Mutating a nanobody against a Paenibacillus methyltransferase domain protein

The target was a methyltransferase domain-containing protein from Paenibacillus: MELNLAKQAHHFPEVQTFISEAYRVLKPGGRLQLIDNVVPEDAALGRFYNEVEKLRDPSHVRALPKSEWIQRLEHSGFRLEALICLAKPFEFASWCERAGLTQLERERVEAAFRQAPQASRDFFSIREEGGKLIGFTGEAAYLEAAKVRLDS

The starting nanobody, numbered sequentially rather than by an antibody scheme, was: QVQLVESGGGLVQAGGSLRLACIASGRTFRDYNMAWFRQAPGKEREFVAAIEKDDGDTYYGESVKGRFTISRDNAKNTVYLQMNRLKPEDTAVYFCAANRDFGFGLVTGKVPYFWGQGTQVTVSS

In silico complex, binder last:
């Protein structure tokens, strides 16, 4: 049996509870598969990403670094079986449109990117043309974790 | 059910560009997530890029980040891979793939896919 979670975990206020429930309901040999946006291990870079996502989407709680995903999965008893890192570009106009931003809200997000520290500008490949934000590139991860059979 | 045909491969010098196309049969193309994989001789098949069916989110392997762009045209049942700043290590057979699963099959290649026959890309130094 497989449980699949896609692009939802950064909205969970209690991600550990979700993971523990996934472990409880899976039969031995079952798998949890997930894909979601992740943040870099550097705390300042991660904070920047989570802050701009919260400005854009009030339902955003927190995207996790890969190390925290691993720790939480294994804390609940999973064995991590795969981690695949992915580049995820965001085109700024469509990214804002999908969130339904007003012009004022969009301007606040743009200001946050303009004020980004150089490290964040470099890491997220922030692109501007004529003073306008065009896009940036974050990270996603695919993770696969197993509930190990006790008697194989 | 769905058939995929790749085109646009060939020989190119390092630093050059190529545009691959993959044409899908059938009216359900918009219901598929589309991906490109590649396989170099003696290596495992590697994820290159994917584009989701619903919101058009894109994902790229780290080795092609910033150089390759995936796009789709649902009216033409076609997915494209624009490959810029090509390197010799990009030499591979490139496969188009289609999958209905939400996100997971796109990056692993482990779920049932519909696969194209592949198109050779050779980058000379």
């Amino acid at each position: 049996m497989e449980l699949n979670l896609a692009k939802q975990a950064h909205h969970f206020p209690e991600v550990q509870t979700f993971i523990s429930e996934a472990y409880r309901v899976l039969k031995p040999g079952g798998r949890l598969q997930l894909i979601d946006n992740v943040v870099p291990e550097d705390a300042a870079l991660g904070r920047f990403y989570n802050e701009v996502e919260k400005l854009r989407d009030p339902s955003h709680v927190r995207a996790l670094p890969k190390s925290e995903w691993i720790q939480r999965l294994e804390h609940s008893g999973f064995r991590l079986e795969a981690l695949i890192c992915l580049a995820k570009p965001f085109e700024f106009a469509s990214w804002c449109e999908r969130a339904g931003l007003t012009q004022l809200e969009r301007e606040r997000v743009e200001a946050a990117f303009r004020q980004a520290p150089q490290a964040s500008r470099d890491f997220f490949s922030i692109r501007e043309e004529g003073g306008k934000l065009i896009g940036f590139t974050g990270e996603a991860a695919y993770l696969e974790a197993a509930k190990v059979r006790l008697d194989s | 059910q769905v058939q995929l045909v790749e085109s646009g491969g060939g020989l190119v010098q390092a630093g050059g560009s190529l545009r691959l196309a993959c044409i899908a049969s059938g009216r359900t193309f918009r219901d598929y997530n589309m991906a490109w994989f590649r396989q170099a001789p003696g290596k495992e098949r590697e994820f290159v890029a994917a584009i989701e069916k619903d919101d058009g989110d894109t994902y790229y392997g780290e080795s092609v980040k910033g150089r390759f762009t995936i796009s789709r045209d649902n009216a033409k049942n076609t997915v494209y891979l624009q490959m810029n700043r090509l390197k010799p290590e990009d030499t591979a057979v490139y496969f188009c793939a289609a999958n209905r699963d939400f996100g997971f099959g796109l990056v692993t290649g482990k779920v049932p896919y519909f696969w194209g026959q592949g198109t050779q890309v050779t980058v000379s130094s």

All structures and binding effects described here were computed, and none was measured.

The first mutant combined Asp57→Ser in the nanobody's CDR2 with Phe104→Leu and Thr108→Ser in CDR3. Asp57 had formed salt bridges with target Lys7, Lys88 and Arg98, Phe104 had covered a patch including target Asn4, Gln33, Ile35 and Tyr142, and Thr108 had touched that tyrosine. The set was predicted to be harmless, with no gain, so the start remained the working design. Ser57 hydrogen-bonded to target Lys7, Leu104 retained Asn4 and Gln33, and Ser108 still met Tyr142. The contacts did not explain why losing so much cost so little.

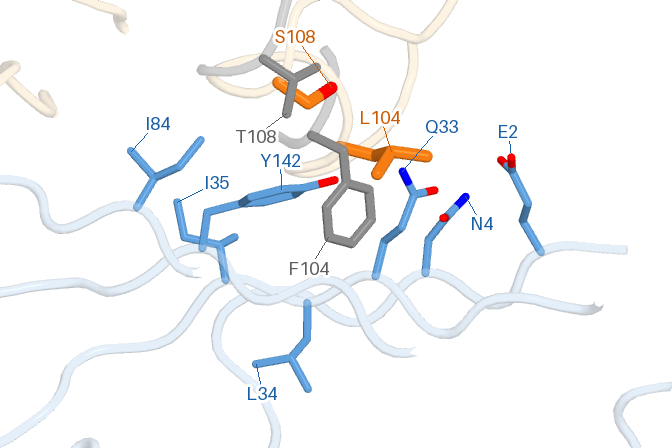
Phe104→Leu and Thr108→Ser near target Asn4, Gln33 and Tyr142, with old side chains gray, new ones orange and target residues blue. In every panel, a dashed line is a polar contact in that particular model; a bond that most other predictions lack is treated as absent in the text.

Next came Asp55→Phe, Phe104→Leu and Val107→Leu. Asp55 had paired with target Lys7, Phe104 had covered its broad patch, and Val107 had rested on target Leu86 and Tyr142. This mutant was predicted to bind worse. Phe55 lay against target Arg98, Leu104 reached Gln33, Tyr142 and Glu144, and Leu107 kept valine's partners. Since Leu104 had been tolerated before, the lost salt bridge was a plausible cause.

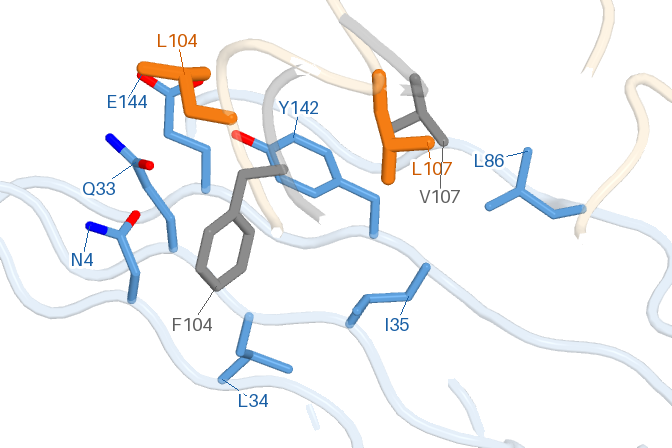
Phe104→Leu and Val107→Leu beside target Gln33, Leu86, Tyr142 and Glu144.

Arg30→Ser in CDR1 and Val111→Tyr in CDR3 replaced residues that had no steady contact with the target. The pair was computed to be favorable and became the working design. Ser30 still made no contact, but Tyr111 hydrogen-bonded to target Arg31. A longer side chain with a hydroxyl probably extended the interface, although the two mutations were never separated.

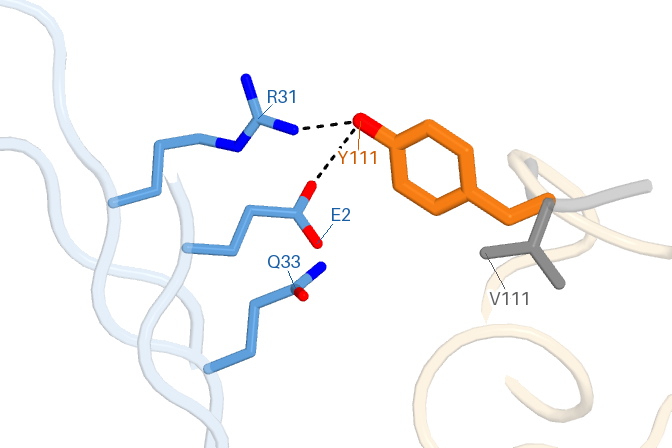
Val111→Tyr with target Glu2, Arg31 and Gln33.

Asp55→Glu, Gly105→Asn and Thr108→Leu followed. Asp55 had bridged to target Lys7, Thr108 had touched target Tyr142, and Gly105 had lacked a partner. The mutant underperformed in silico. Glu55 paired with target Arg98 instead, Leu108 added Ile84, and Asn105 found nothing to hold. Moving the salt bridge may have cost more than the extra packing returned.

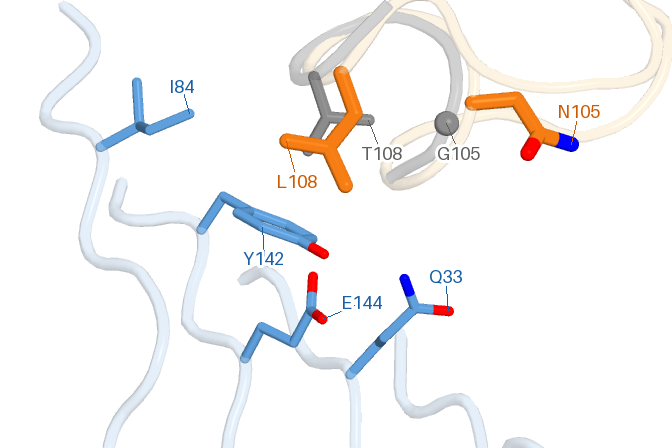
Thr108→Leu and Gly105→Asn near target Gln33, Ile84 and Tyr142.

Another mutant carried Phe104→Gln, Gly105→Asn and Gly109→Pro. In the working design, Phe104 lay against target Asn4 and Gln33, while neither glycine made steady contact. Predicted binding was about unchanged, and the mutations were left behind. Gln104 hydrogen-bonded to target Asn4 and touched Ile35 and Tyr142, Asn105 hydrogen-bonded to target Gln33, and Pro109 made no contact. Nanobody Glu52 stopped packing against target Lys7, so gains and losses may have canceled.

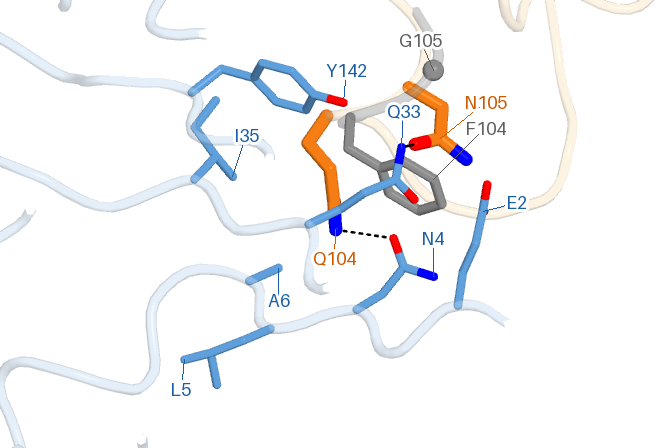
Phe104→Gln and Gly105→Asn among target Asn4, Gln33, Ile35 and Tyr142.

Asp55→Glu was then paired with Phe104→Gln, changing the partner of target Lys7 and the ring beside target Asn4 and Gln33. Together they were predicted to destabilize the complex severely. No reliable binding arrangement emerged, leaving no new contacts to interpret. Gln104 had just been tolerated in other company, so it could not simply be blamed.

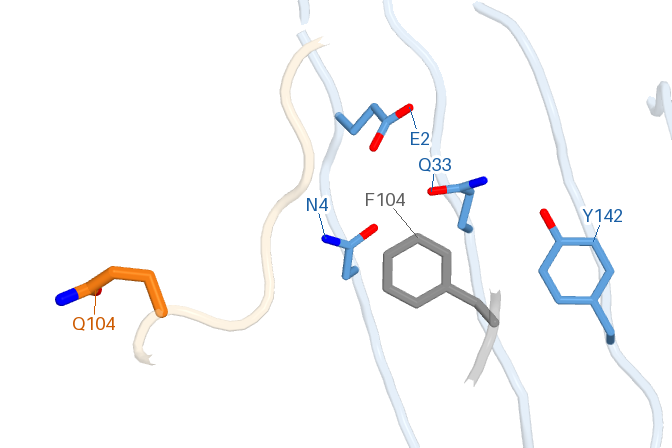
Phe104→Gln overlaid on the working design's pose, near target Asn4, Gln33 and Tyr142.

Thr58→Tyr, Tyr59→Leu and Lys110→Asp spanned CDR2 and CDR3. Thr58 had grazed target Ala87 to Pro89, Tyr59 had nestled against target Ile35, Leu86, Lys88 and Ala140, and Lys110 had formed a salt bridge with target Glu144. The combination was computed to be strongly unfavorable, and its placement was uncertain. Removing a well-packed ring and putting an acid opposite a glutamate were both likely liabilities.

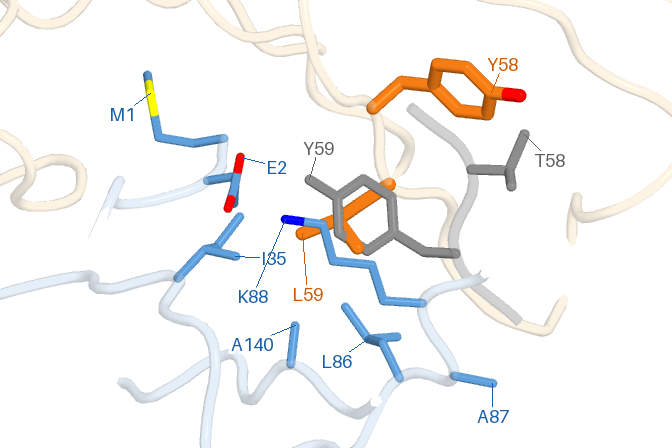
Tyr59→Leu and Thr58→Tyr by target Ile35, Leu86, Lys88 and Ala140.

Phe104→Gln was also tried with Thr108→Leu, at positions that had touched target Asn4 and Gln33, and target Tyr142, respectively. The mutant was predicted to bind far worse. It settled into no trustworthy pose, so contacts offered no explanation.

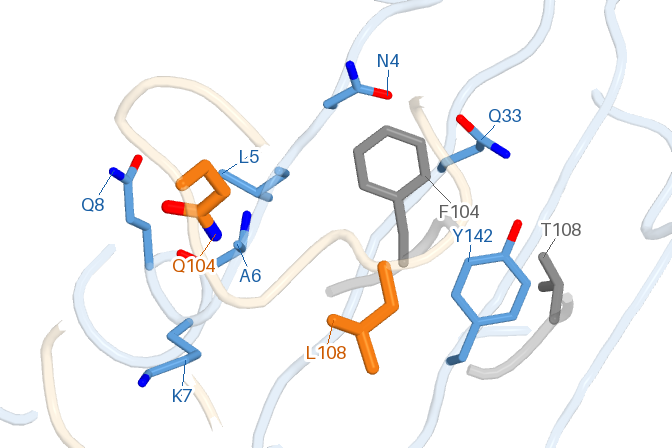
Phe104→Gln and Thr108→Leu superimposed on the working design's pose, with target Asn4, Gln33 and Tyr142.

Tyr59→Lys, Phe102→Leu and Phe104→Met each replaced an aromatic ring. Tyr59 had packed around target Leu86 and Lys88, Phe102 had brushed target Ala6 and Ile35, and Phe104 had met target Asn4 and Gln33. These mutations were predicted to be very harmful, and the complex could not be modelled with confidence. Lys59 was one suspect, since it would bring a positive charge to a largely nonpolar site beside target Lys88.

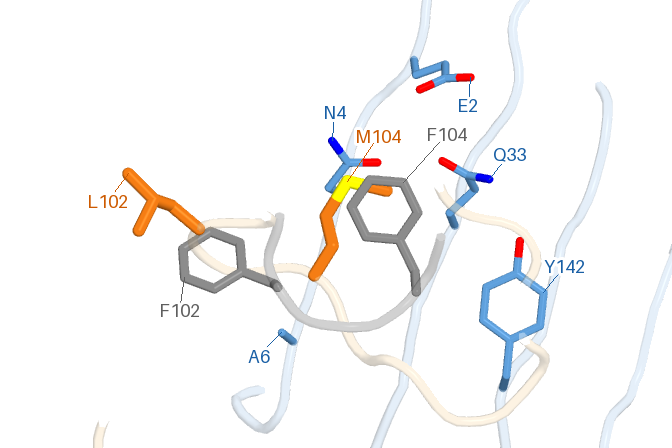
Phe104→Met and Phe102→Leu laid onto the working design's pose, near target Asn4, Ala6 and Gln33.

Thr58→Val and Val107→Lys came next. Thr58 had only skimmed the target, whereas Val107 had sat on target Ile84 and Leu86. This pair underperformed badly in silico and yielded no dependable pose. A charged amine would suit that greasy surface poorly, though Val58 could also have contributed.

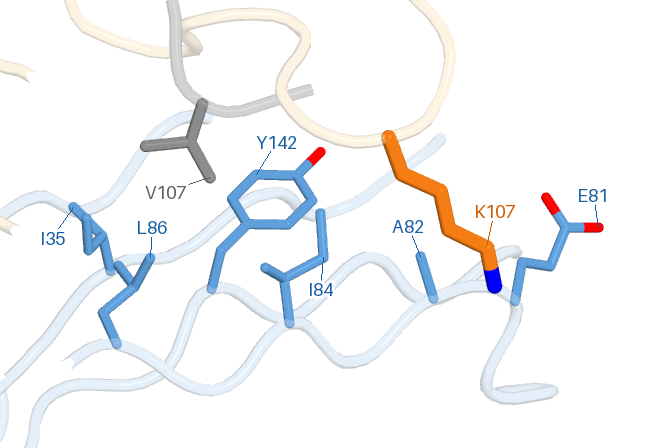
Val107→Lys overlaid on the working design's pose, beside target Ile84, Leu86 and Tyr142.

Phe104→Gln and Gly109→Pro were then joined by Pro112→Val. Only Phe104 had made steady contacts, with target Asn4 and Gln33. The mutant was predicted to bind better and became the working design. Gln104 touched target Ile35, while Pro109 and Val112 stayed out of contact. Nanobody Lys110 drew near the like-charged target Arg31, and nanobody Glu52 lost its packing on target Lys7. Those contacts did not account for the gain. Adding one proline and removing another may have changed the shapes available to CDR3.

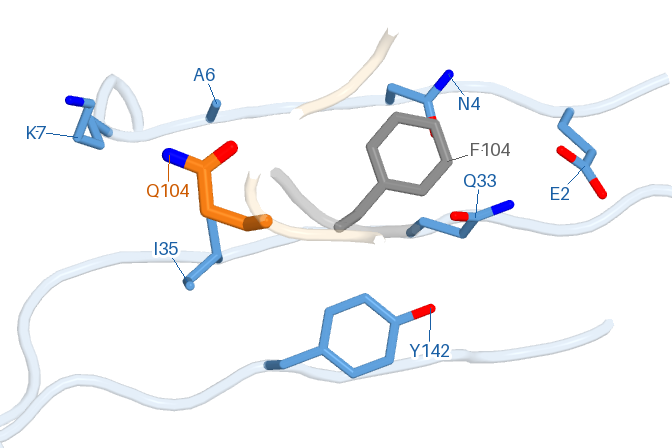
Phe104→Gln near target Asn4, Gln33, Ile35 and Tyr142.

On that background came Gly103→Ile, Gly105→Asn and Thr108→Leu. The glycines had lacked steady partners, and Thr108 had touched target Tyr142. The trio was predicted to stabilize the complex and was carried forward. Ile103 grazed target Ile35, Asn105 hydrogen-bonded to Gln33, and Leu108 covered Ile84 and Tyr142. In the nanobody, Val107 shifted from target Leu86 to Ile84, Tyr111 traded a hydrogen bond with target Gln33 for one with Glu144, and Lys110 moved away from target Arg31. Asn105 and Leu108 had both appeared in poorer mutants, so any benefit probably depended on the surrounding residues.

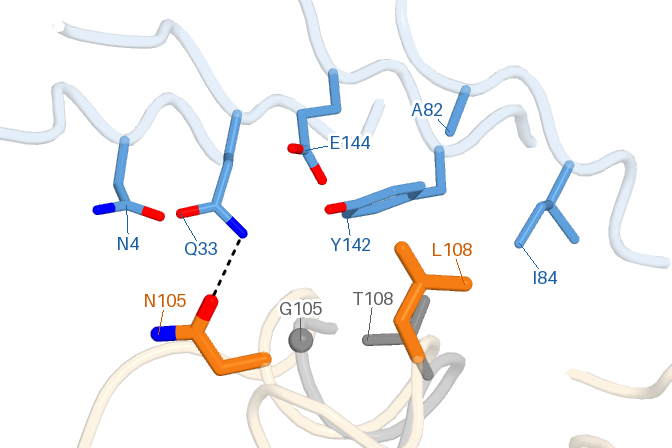
Thr108→Leu and Gly105→Asn with target Gln33, Ile84, Tyr142 and Glu144.

Asp55→Glu, Val107→Leu and Tyr111→Arg were tested together. Asp55 had paired with target Lys7, Val107 had packed on target Ile84 and Tyr142, and Tyr111 had engaged target Gln33 and Glu144. The result was computed to be neutral, and the working design stood. Glu55 again switched to target Arg98, and Leu107 touched Leu86 and Tyr142. Arg111 formed salt bridges with target Glu2 and Glu144 and a hydrogen bond with Gln33, but repulsion from nearby Arg31 may have offset them.

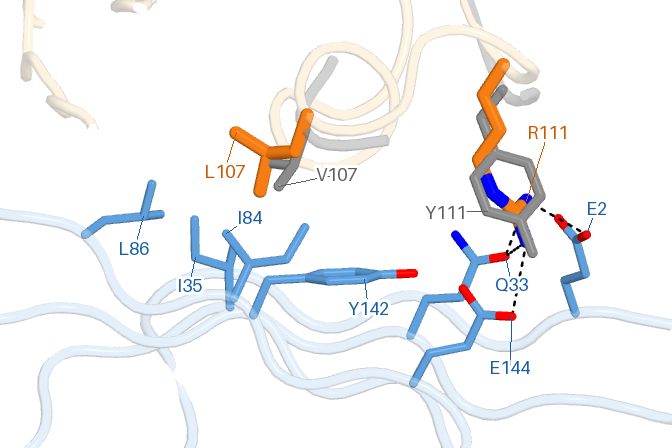
Tyr111→Arg and Val107→Leu among target Glu2, Gln33, Leu86, Tyr142 and Glu144.

Asp57→Asn and Leu108→Phe altered the residue bridging target Lys7, Lys88 and Arg98 and one resting on target Ile84 and Tyr142. The pair was predicted to be harmful. Asn57 kept its packing on target Lys88 and hydrogen-bonded to Arg98, while Phe108 additionally reached Ala82. The lost charge might have mattered, but Ser57 had been tolerated earlier, so a poor fit of the larger ring was also possible.

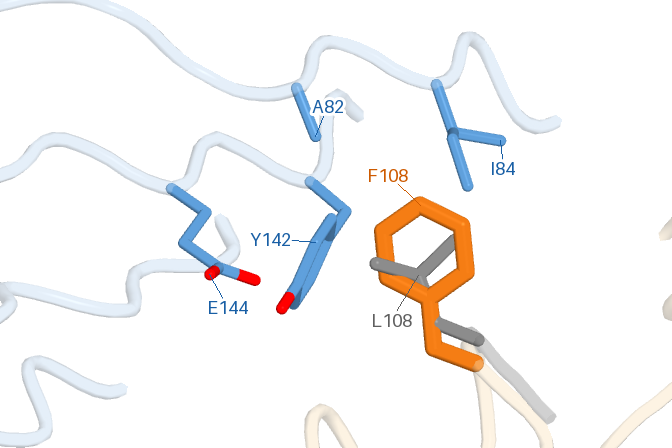
Leu108→Phe against target Ala82, Ile84 and Tyr142.

Asn105→Leu and Val107→Thr changed the hydrogen-bond partner of target Gln33 and a residue packed on target Ile84 and Tyr142. Their computed effect was unfavorable. Leu105 had no steady partner, and Thr107 kept only Tyr142. Nanobody Ile103 gained packing, but Gln104 and Leu108 both lost target Tyr142. Putting a nonpolar group at a polar site, and the reverse, probably unsettled the loop.

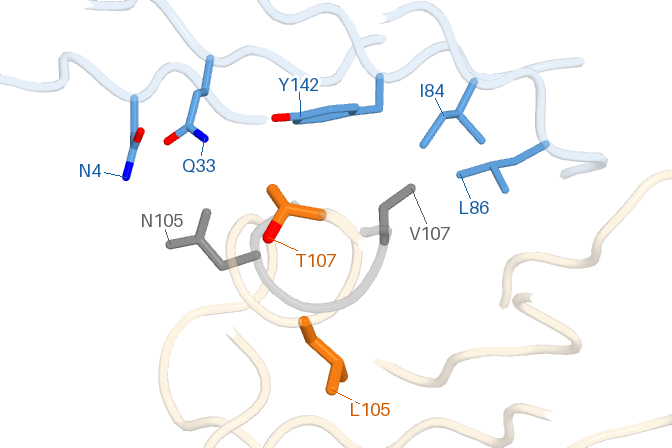
Val107→Thr and Asn105→Leu near target Gln33, Ile84 and Tyr142.

Phe102→Met accompanied Val107→Pro. Phe102 had leaned on target Asn4, and Val107 on target Ile84 and Tyr142. This mutant was predicted to bind much worse. Met102 lost steady contact, Pro107 kept valine's partners, and nanobody Tyr111 no longer packed on target Glu144. The drop seemed large for those changes, so proline's backbone constraints may have played a part.

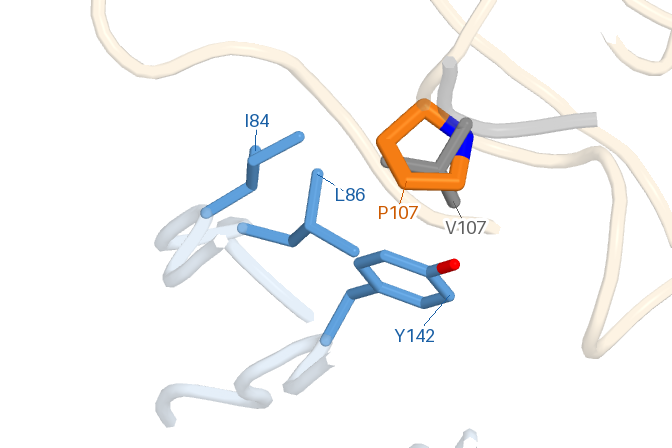
Val107→Pro beside target Ile84, Leu86 and Tyr142.

Tyr59→Trp and Tyr111→Leu replaced a tyrosine packed on target Ile35, Leu86, Lys88 and Ala140 and another bonded to target Glu144. The mutant underperformed in silico. Trp59 exchanged Ala140 for Lys7, and Leu111 only brushed target Gln33 and Tyr142. Nanobody Thr58 gained a backbone hydrogen bond to target Lys88, but Asp57 lost its packing there and Asn105 lost its bond to target Gln33. The missing polar contacts were a likely cost.

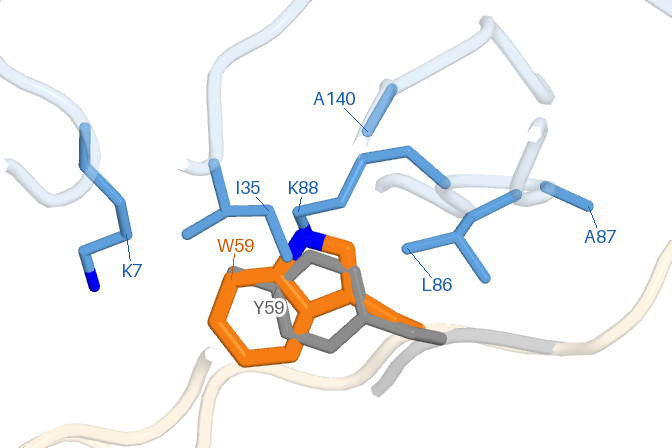
Tyr59→Trp surrounded by target Lys7, Ile35, Leu86, Lys88 and Ala140.

The best design overall carried Arg30→Ser, Gly103→Ile, Phe104→Gln, Gly105→Asn, Thr108→Leu, Gly109→Pro, Val111→Tyr and Pro112→Val. It was predicted to bind far better than the start, with a confidently modelled interface. Its sequence was: QVQLVESGGGLVQAGGSLRLACIASGRTFSDYNMAWFRQAPGKEREFVAAIEKDDGDTYYGESVKGRFTISRDNAKNTVYLQMNRLKPEDTAVYFCAANRDFIQNLVLPKYVYFWGQGTQVTVSS

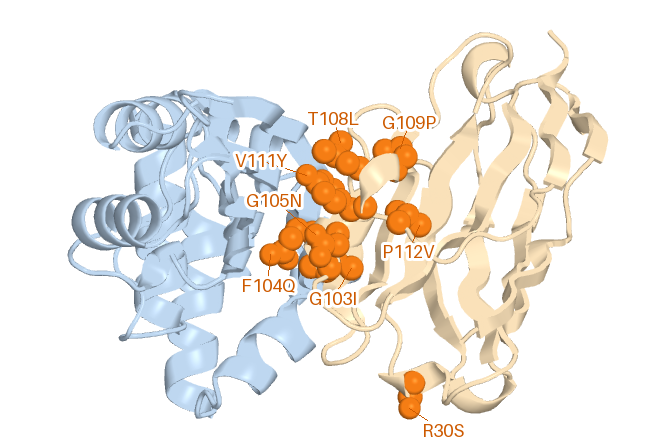
The whole final complex, with the target pale blue, the nanobody pale orange and side chains that differ from the start as orange spheres.

Overall, the predictions favored keeping CDR2 intact. Nanobody Glu52, Asp55 and Asp57 supplied acids to the basic patch of target Lys7, Lys88 and Arg98, although Asp57 was not always essential. Tyr59 fitted against target Ile35, Leu86, Lys88 and Ala140, and every mutant replacing it fared worse. In the framework, Phe47 packed on target Leu86, and Tyr60 made a backbone hydrogen bond with target Ala87.

In CDR3, the predictions favored aliphatic side chains at 107 and 108 over target Ile84 and Tyr142, and Phe102 against target Asn4. Polar residues suited the neighboring surface: Gln104 bonded to the backbone of target Leu5, Asn105 to target Gln33, and Lys110 and Tyr111 to target Glu144. They argued against lysine, threonine or proline at 107, an acid at 110, and leucine at 105 or 111. Because mutations always came in groups, these were preferences for combinations, and Gln104, Asn105 and Leu108 paid off in the predictions only when the rest of the loop changed with them.